The surface of adenosylmethionine decarboxylase from Thermodesulfobacteriota that this binder covered was built mainly of beta strands, where aromatic rings and histidines lay among small residues such as serine, glycine and threonine. A 68-residue minibinder rested its first and third helices on these strands and the loops around them. All structures and binding outcomes described here were computed, and none was measured.

Target sequence: MALATPVLQKDIRSSSDKTTRPLNTSVSRGFPTHLLVEIWHAPFSALADAQKIGSVLQQAGSAISMEGDDTLQISTFQFDPYGVSGTATNSTIHILIHTWPEKGYAAIDIFSKQQDEAYAALERIKAKLNPGNFHVMELTRGQLLELEDT

Starting binder sequence: GKEERLEAMRKLLLEMLSFFIDYYGLDEGDFEKEIDEMLEEAEKDGPITRDQFVAMFDELAEKILERR

Each step mutated the best design so far, and only the binder was ever changed. The first took leucine 12 to valine and phenylalanine 19 to leucine, both in the first helix. Leu12 had rested on the target's Ser75, Ser85 and Gly86, and Phe19 on its Phe31, His94 and Phe111. The pair was predicted to impair binding severely and was dropped. Val12 no longer reached target Gly86, while Leu19 lost both phenylalanines and lay against target His94 and Leu96. Shrinking two side chains may have loosened the packing, though their effects could not be separated.

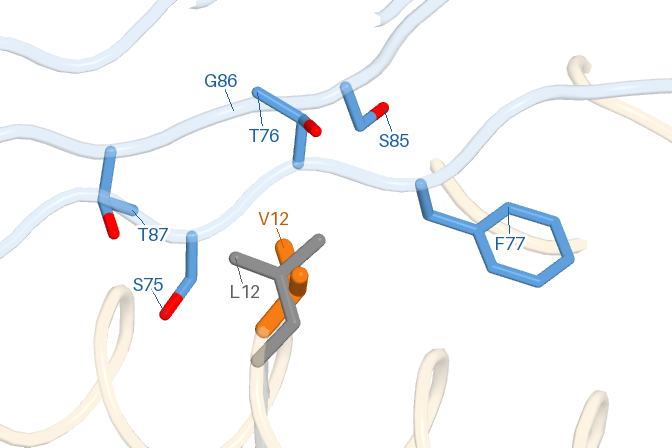
Leucine 12 to valine near target Ser75, Ser85 and Gly86, with the old side chain gray, the new one orange and the target's residues blue. In every panel, a dashed line is a polar contact in that particular model; only those that persist from model to model count as bonds in the text.

The second step changed glycine 25 to glutamate and leucine 26 to tryptophan, two loop positions without lasting target contact. This binder was a weaker predicted hit than the starting design and was set aside. It shifted on the target, with Glu25 only grazing target Arg29 and Trp26 finding no partner, and its Phe53 lost target His98. The loop may have needed glycine's flexibility or lacked room for tryptophan.

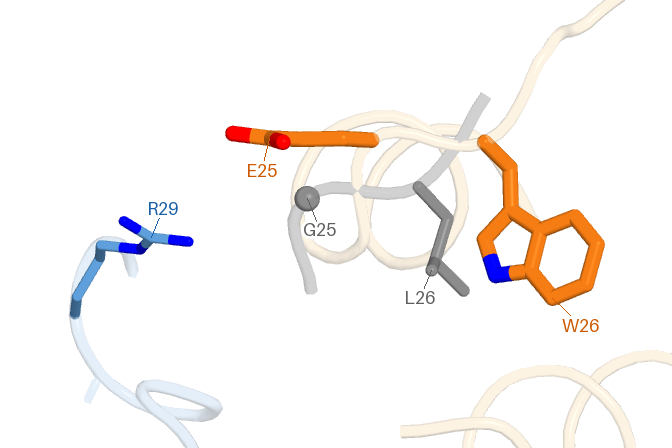
Glycine 25 to glutamate and leucine 26 to tryptophan near target Arg29, with the old binder laid onto the new pose.

Next came methionine 9 to leucine, at a first-helix position lying against the target's Phe77 and Phe79. The expected effect was stronger binding, and the mutation was kept. Leu9 touched the same rings, so no new partner explained the gain. Leucine favors helices and has fewer rotatable bonds than methionine, and it may have filled the site at a smaller cost in freedom of movement.

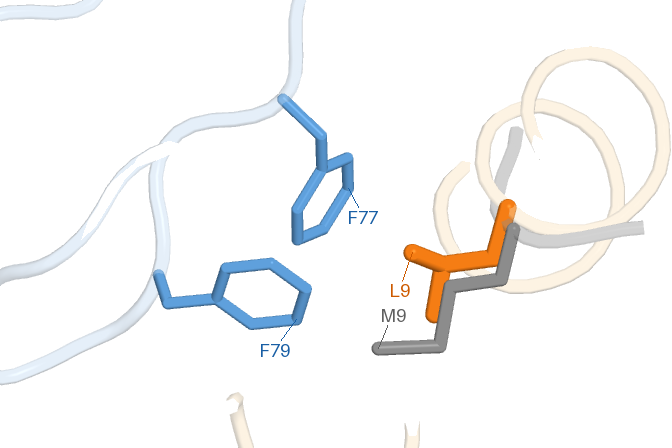
Methionine 9 to leucine beside target Phe77 and Phe79.

The fourth step changed proline 47 to lysine, at a loop position that made no regular contact with the target. Following this mutation, the target was predicted to be bound about as well as by the best design so far, and proline stayed. Lys47 also remained clear of the target, which probably left its charge with little to do.

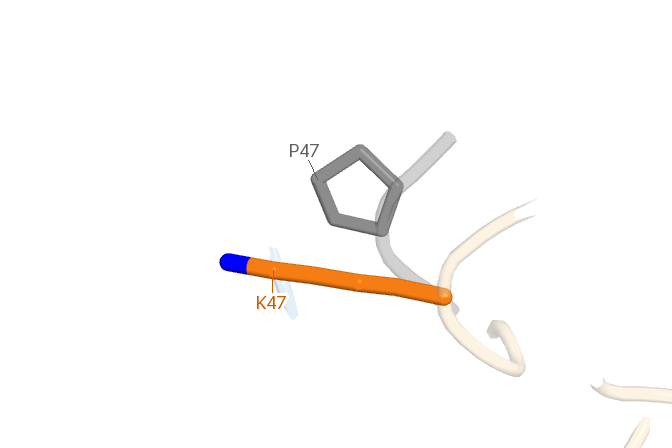
Proline 47 to lysine, with no target residue near enough to be drawn.

The fifth step combined phenylalanine 19 to valine with phenylalanine 57 to tyrosine. Phe19 had touched target Phe31, His94 and Phe111, and Phe57, in the third helix, target Leu96. With both mutations in place, the modelled binder appeared to outbind the best design so far, and both were carried forward with Leu9. Each new residue kept its predecessor's partners while the binder shifted. Unlike the earlier leucine, valine preserved the aromatic contacts, so a smaller residue 19 was not necessarily a liability. The new seating may have helped, but neither mutation could be credited alone.

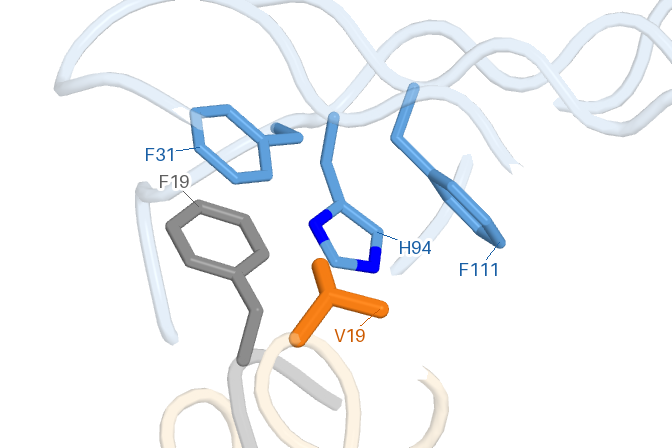
Phenylalanine 19 to valine among target Phe31, His94 and Phe111.

Two third-helix mutations followed, valine 54 to phenylalanine and leucine 65 to lysine. Val54 had sat against target His98 and Trp100, whereas Leu65 had only brushed target Arg141. For this variant, predicted binding deteriorated sharply, and it was discarded. Phe54 retained valine's partners and Lys65 had none, but the binder moved and its Leu12 lost target Gly86. That disturbance may have contributed, although this step could not assign it to either mutation.

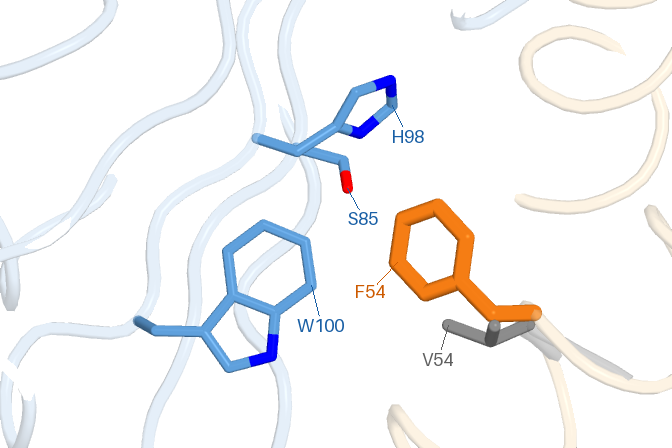
Valine 54 to phenylalanine near target Ser85, His98 and Trp100, with the old binder laid onto the new pose.

The seventh step changed leucine 9 to phenylalanine and returned tyrosine 57 to phenylalanine. Leu9 had lain on target Phe77 and Phe79, and Tyr57 on target Leu96. Together the mutations were expected to impair binding greatly, and neither was kept. Phe9 met the same rings and Phe57 added target His98, but the binder shifted and its Leu12 again parted from target Gly86. Extra bulk at position 9 or loss of the tyrosine hydroxyl may have outweighed the contacts gained here and elsewhere.

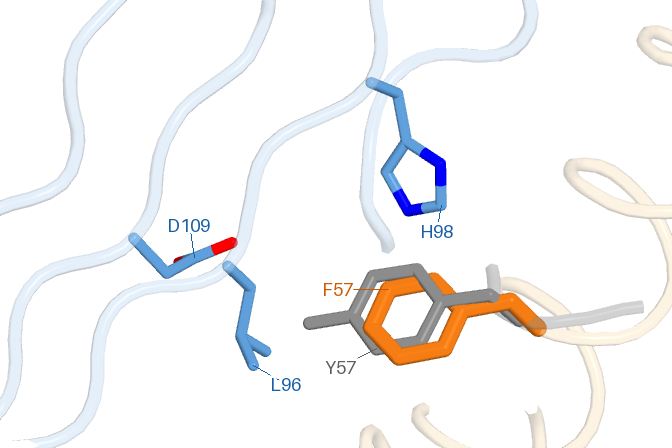
Tyrosine 57 to phenylalanine near target Leu96, His98 and Asp109.

The eighth step took arginine 50 to glutamate and leucine 65 to isoleucine. Arg50, in the third helix, had rested on target Phe79 and Trp100 and formed a salt bridge with target Glu102, while Leu65 had skimmed target Arg141. The result was a weaker computed hit than the best design so far and was not retained. Glu50 kept the aromatic contacts, reached target Gly83 and hydrogen-bonded to the backbone of target Thr99, and Ile65 grazed target Ala4 and Thr5. The salt bridge was gone, a plausible cost of reversing the charge.

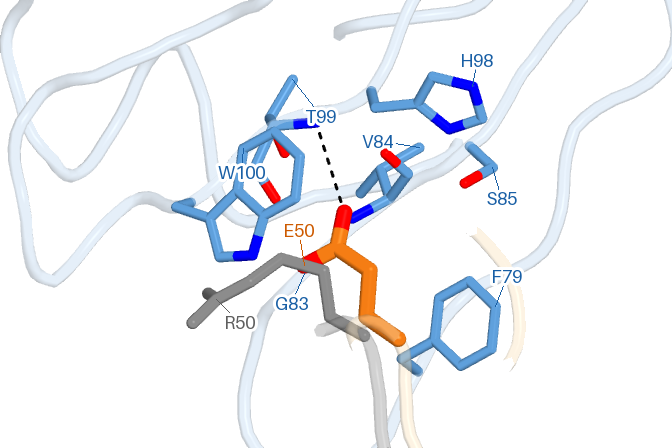
Arginine 50 to glutamate near target Phe79, Gly83, Thr99 and Trp100.

The ninth step paired phenylalanine 53 to tryptophan with glutamate 66 to aspartate, both in the third helix. Phe53 had nestled among target Phe79, Ser85 and His98, while Glu66 had no persistent partner. The predicted effect was much weaker binding, and the pair was dropped. Trp53 lacked the His98 contact in a shifted pose, and Asp66 stayed off the target. The larger indole ring may have fitted poorly where a phenyl ring had sat.

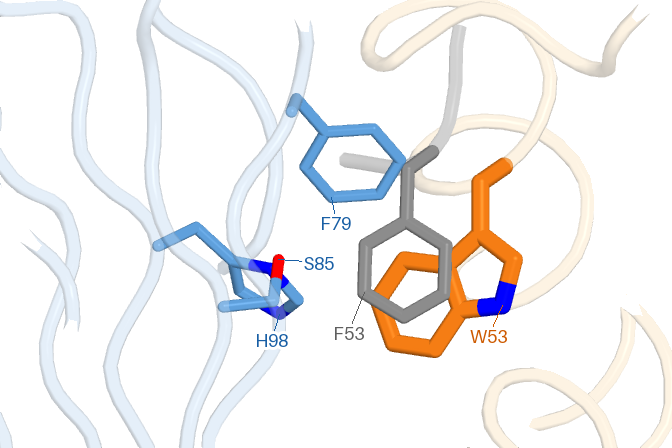
Phenylalanine 53 to tryptophan beside target Phe79, Ser85 and His98.

The tenth step again changed phenylalanine 53 to tryptophan in that same niche, now with glutamate 66 to isoleucine outside the interface. Following these mutations, the target was expected to be bound far worse than by the best design so far, which stood. The binder moved, Ile66 found no partner, and this time Trp53 kept all of phenylalanine's. Binder Tyr24 and Tyr57 even gained contacts, so the contacts alone did not explain the loss, but tryptophan was the shared suspect.

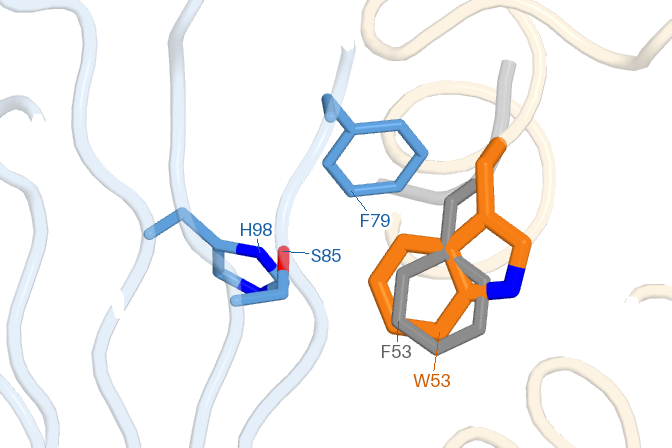
Phenylalanine 53 to tryptophan, with target Phe79, Ser85 and His98 around it.

The eleventh step made leucine 65 to lysine on its own, replacing the residue that lightly touched target Arg141. With lysine in place, the modelled binder appeared to match the best design so far, and leucine remained. The pose shifted and Lys65 lost that faint contact, which apparently mattered little. The large loss in the sixth step therefore seemed to involve Phe54, alone or in combination with lysine.

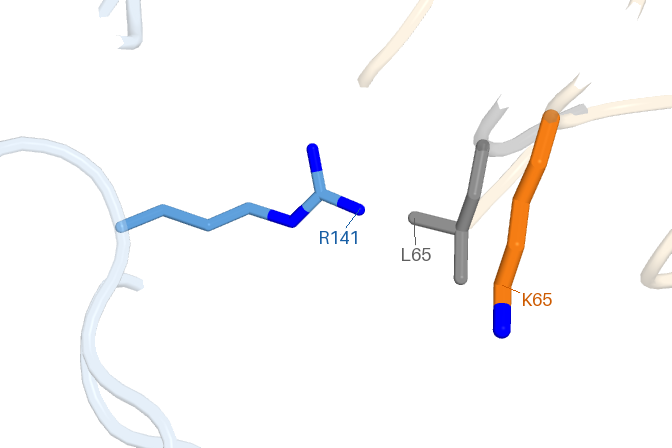
Leucine 65 to lysine near target Arg141.

The twelfth step joined glutamate 15 to asparagine with phenylalanine 53 to tryptophan. Glu15, in the first helix, had hydrogen-bonded to target Ser75 and Thr87 and made a backbone hydrogen bond with target His94, while Phe53 had touched target Phe79, Ser85 and His98. For this variant, computed binding deteriorated greatly, and it was rejected. Of those hydrogen bonds, the shorter Asn15 kept only the one to Ser75. Trp53 hydrogen-bonded to Ser85 but left His98, and binder Asp51 lost its bond to target Trp100. Tryptophan had now fared badly with three different companions, suggesting that it was too large for the site.

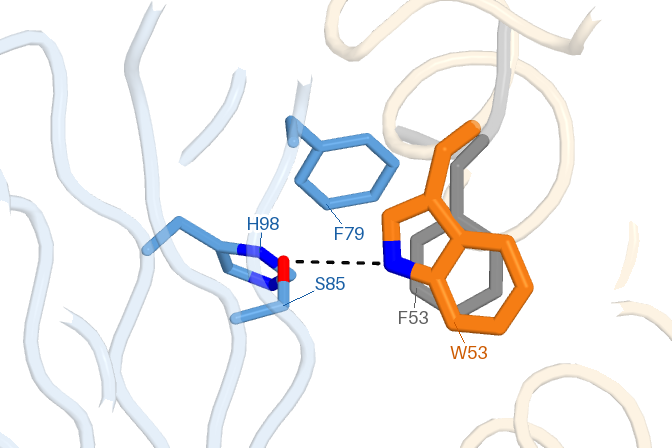
Phenylalanine 53 to tryptophan near target Phe79, Ser85 and His98, with the old binder laid onto the new pose.

Valine 19 to threonine and arginine 50 to histidine came next. Val19 had lain among target Phe31, His94 and Phe111, and Arg50 had engaged target Phe79, Trp100 and Glu102. The mutations were predicted to impair binding and were left behind. Thr19 kept its neighbors and added a hydrogen bond to His94. His50 spread over more of the target and hydrogen-bonded to its Ser85 and the backbone of its Thr99, but, like glutamate, made no salt bridge. That loss, or the cost of stripping water from the new polar groups, may have exceeded the gains.

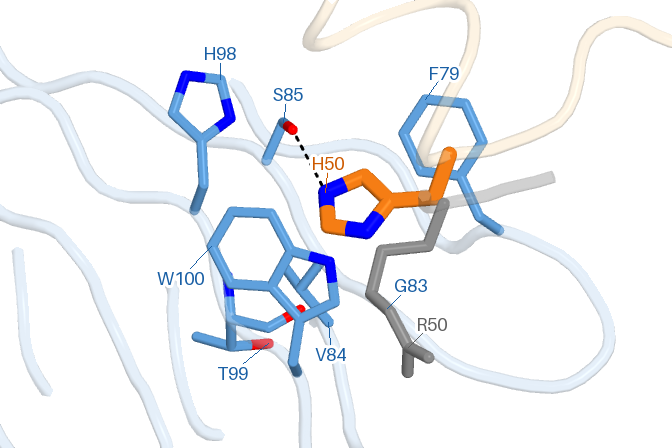
Arginine 50 to histidine near target Phe79, Ser85, His98, Thr99 and Trp100.

The fourteenth step changed valine 19 to tyrosine, within the same aromatic cluster, and arginine 68 to serine, at the binder's end, where arginine had brushed target Leu144. This binder was a predicted hit comparable to the best design so far and did not replace it. In a shifted pose, Tyr19 kept valine's partners and hydrogen-bonded to the backbone of target Phe31, while Ser68 grazed target Asp11. Position 19 seemed able to accommodate quite different sizes.

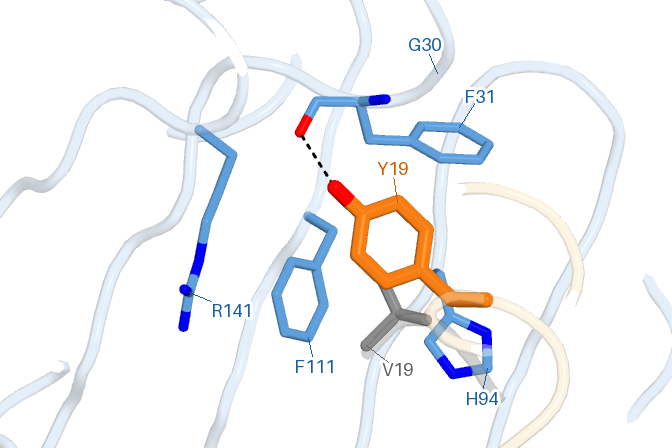
Valine 19 to tyrosine among target Phe31, His94 and Phe111.

The fifteenth step shortened isoleucine 48 to valine, at a loop position just within reach of target Phe79. Binding was expected to become neither stronger nor weaker, and isoleucine stayed. Val48 made the same glancing contact, and binder Asp58 picked up target Thr5 and Pro6. The missing carbon probably lay too far toward the rim to matter.

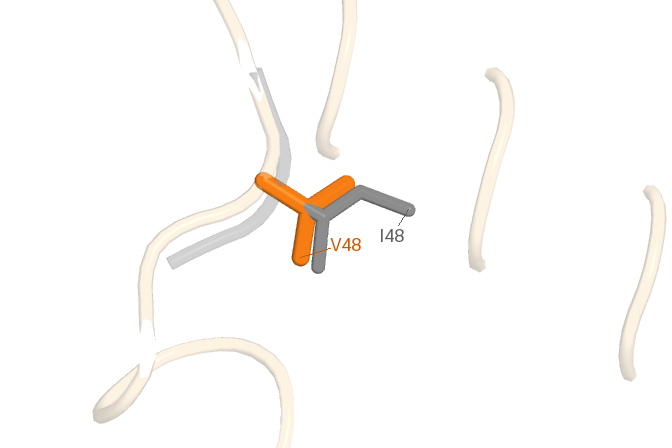
Isoleucine 48 to valine, with no target residue close enough to be drawn.

The sixteenth step combined aspartate 22 to glutamate with valine 54 to phenylalanine. Asp22, in the first helix, had no stable target contact, and Val54 had rested on target His98 and Trp100. Following these mutations, the target was predicted to be bound better than by the best design so far, and both were kept. Glu22 stayed off the target, while Phe54 held valine's partners and also reached target Ala107. As the binder resettled, its Phe20 gained target His34 and Leu96, and its Tyr23 exchanged target Arg141 for Pro32. This broader packing may have supplied the gain, but the contacts did not reveal why Phe54 fared so differently with Glu22 than with Lys65.

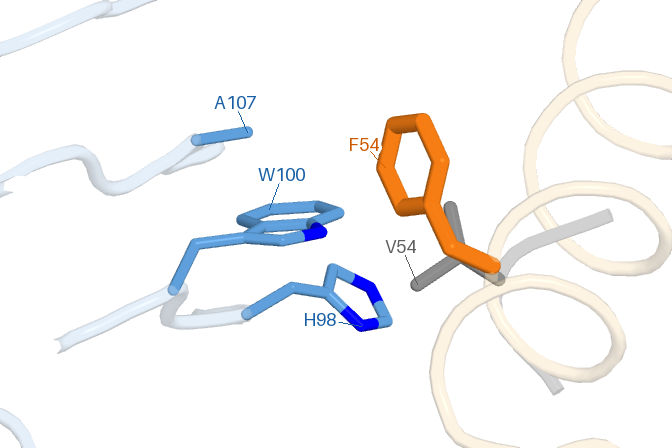
Valine 54 to phenylalanine beside target His98, Trp100 and Ala107.

This design, carrying Leu9, Val19, Glu22, Phe54 and Tyr57, was the best overall. Its interface was modelled with confidence, and its predicted binding was far better than that of the starting design.

Final binder sequence: GKEERLEALRKLLLEMLSVFIEYYGLDEGDFEKEIDEMLEEAEKDGPITRDQFFAMYDELAEKILERR

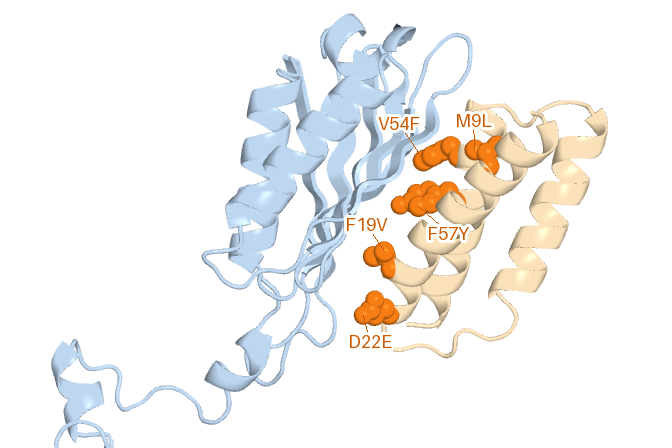
The whole final complex, with the target pale blue, the binder pale orange and the side chains that differ from the start as orange spheres.

The predictions favored a binder that laid closely sized hydrophobic side chains across the target's strands. In the first helix, this meant leucine at position 9 against target Phe77 and Phe79, Leu12 and Met16 over target Ser85, Gly86 and Thr87, and Phe20 on target His34, Leu96 and Phe111. Valine served at position 19, beside target His94 and Phe111, although a variant with tyrosine did about as well. In the third helix, they favored phenylalanine at position 53 among target Phe79, Ser85 and His98. Phe54 and Tyr57 extended this aromatic face, but each arrived as half of a pair, and the value of Phe54 depended on its companion.

Polar contacts bordered this packing in the favored design. Binder Arg50 formed a salt bridge with target Glu102, and hydrogen bonds joined binder Glu15 to target Ser75 and Thr87, binder Tyr24 to target His34, binder Asp51 to target Trp100, and binder Tyr57 to target Asp109.

The predictions argued most consistently against tryptophan at binder position 53, and then against giving up arginine at 50. With less certainty, since each rested on a single paired step, they disfavored shortening residues 12 or 15, placing phenylalanine at 9, and adding bulk to the loop at 25 and 26. Single mutations at the peripheral positions 47, 48 and 65 made little difference, and extra contacts or hydrogen bonds were no guarantee of better predicted binding.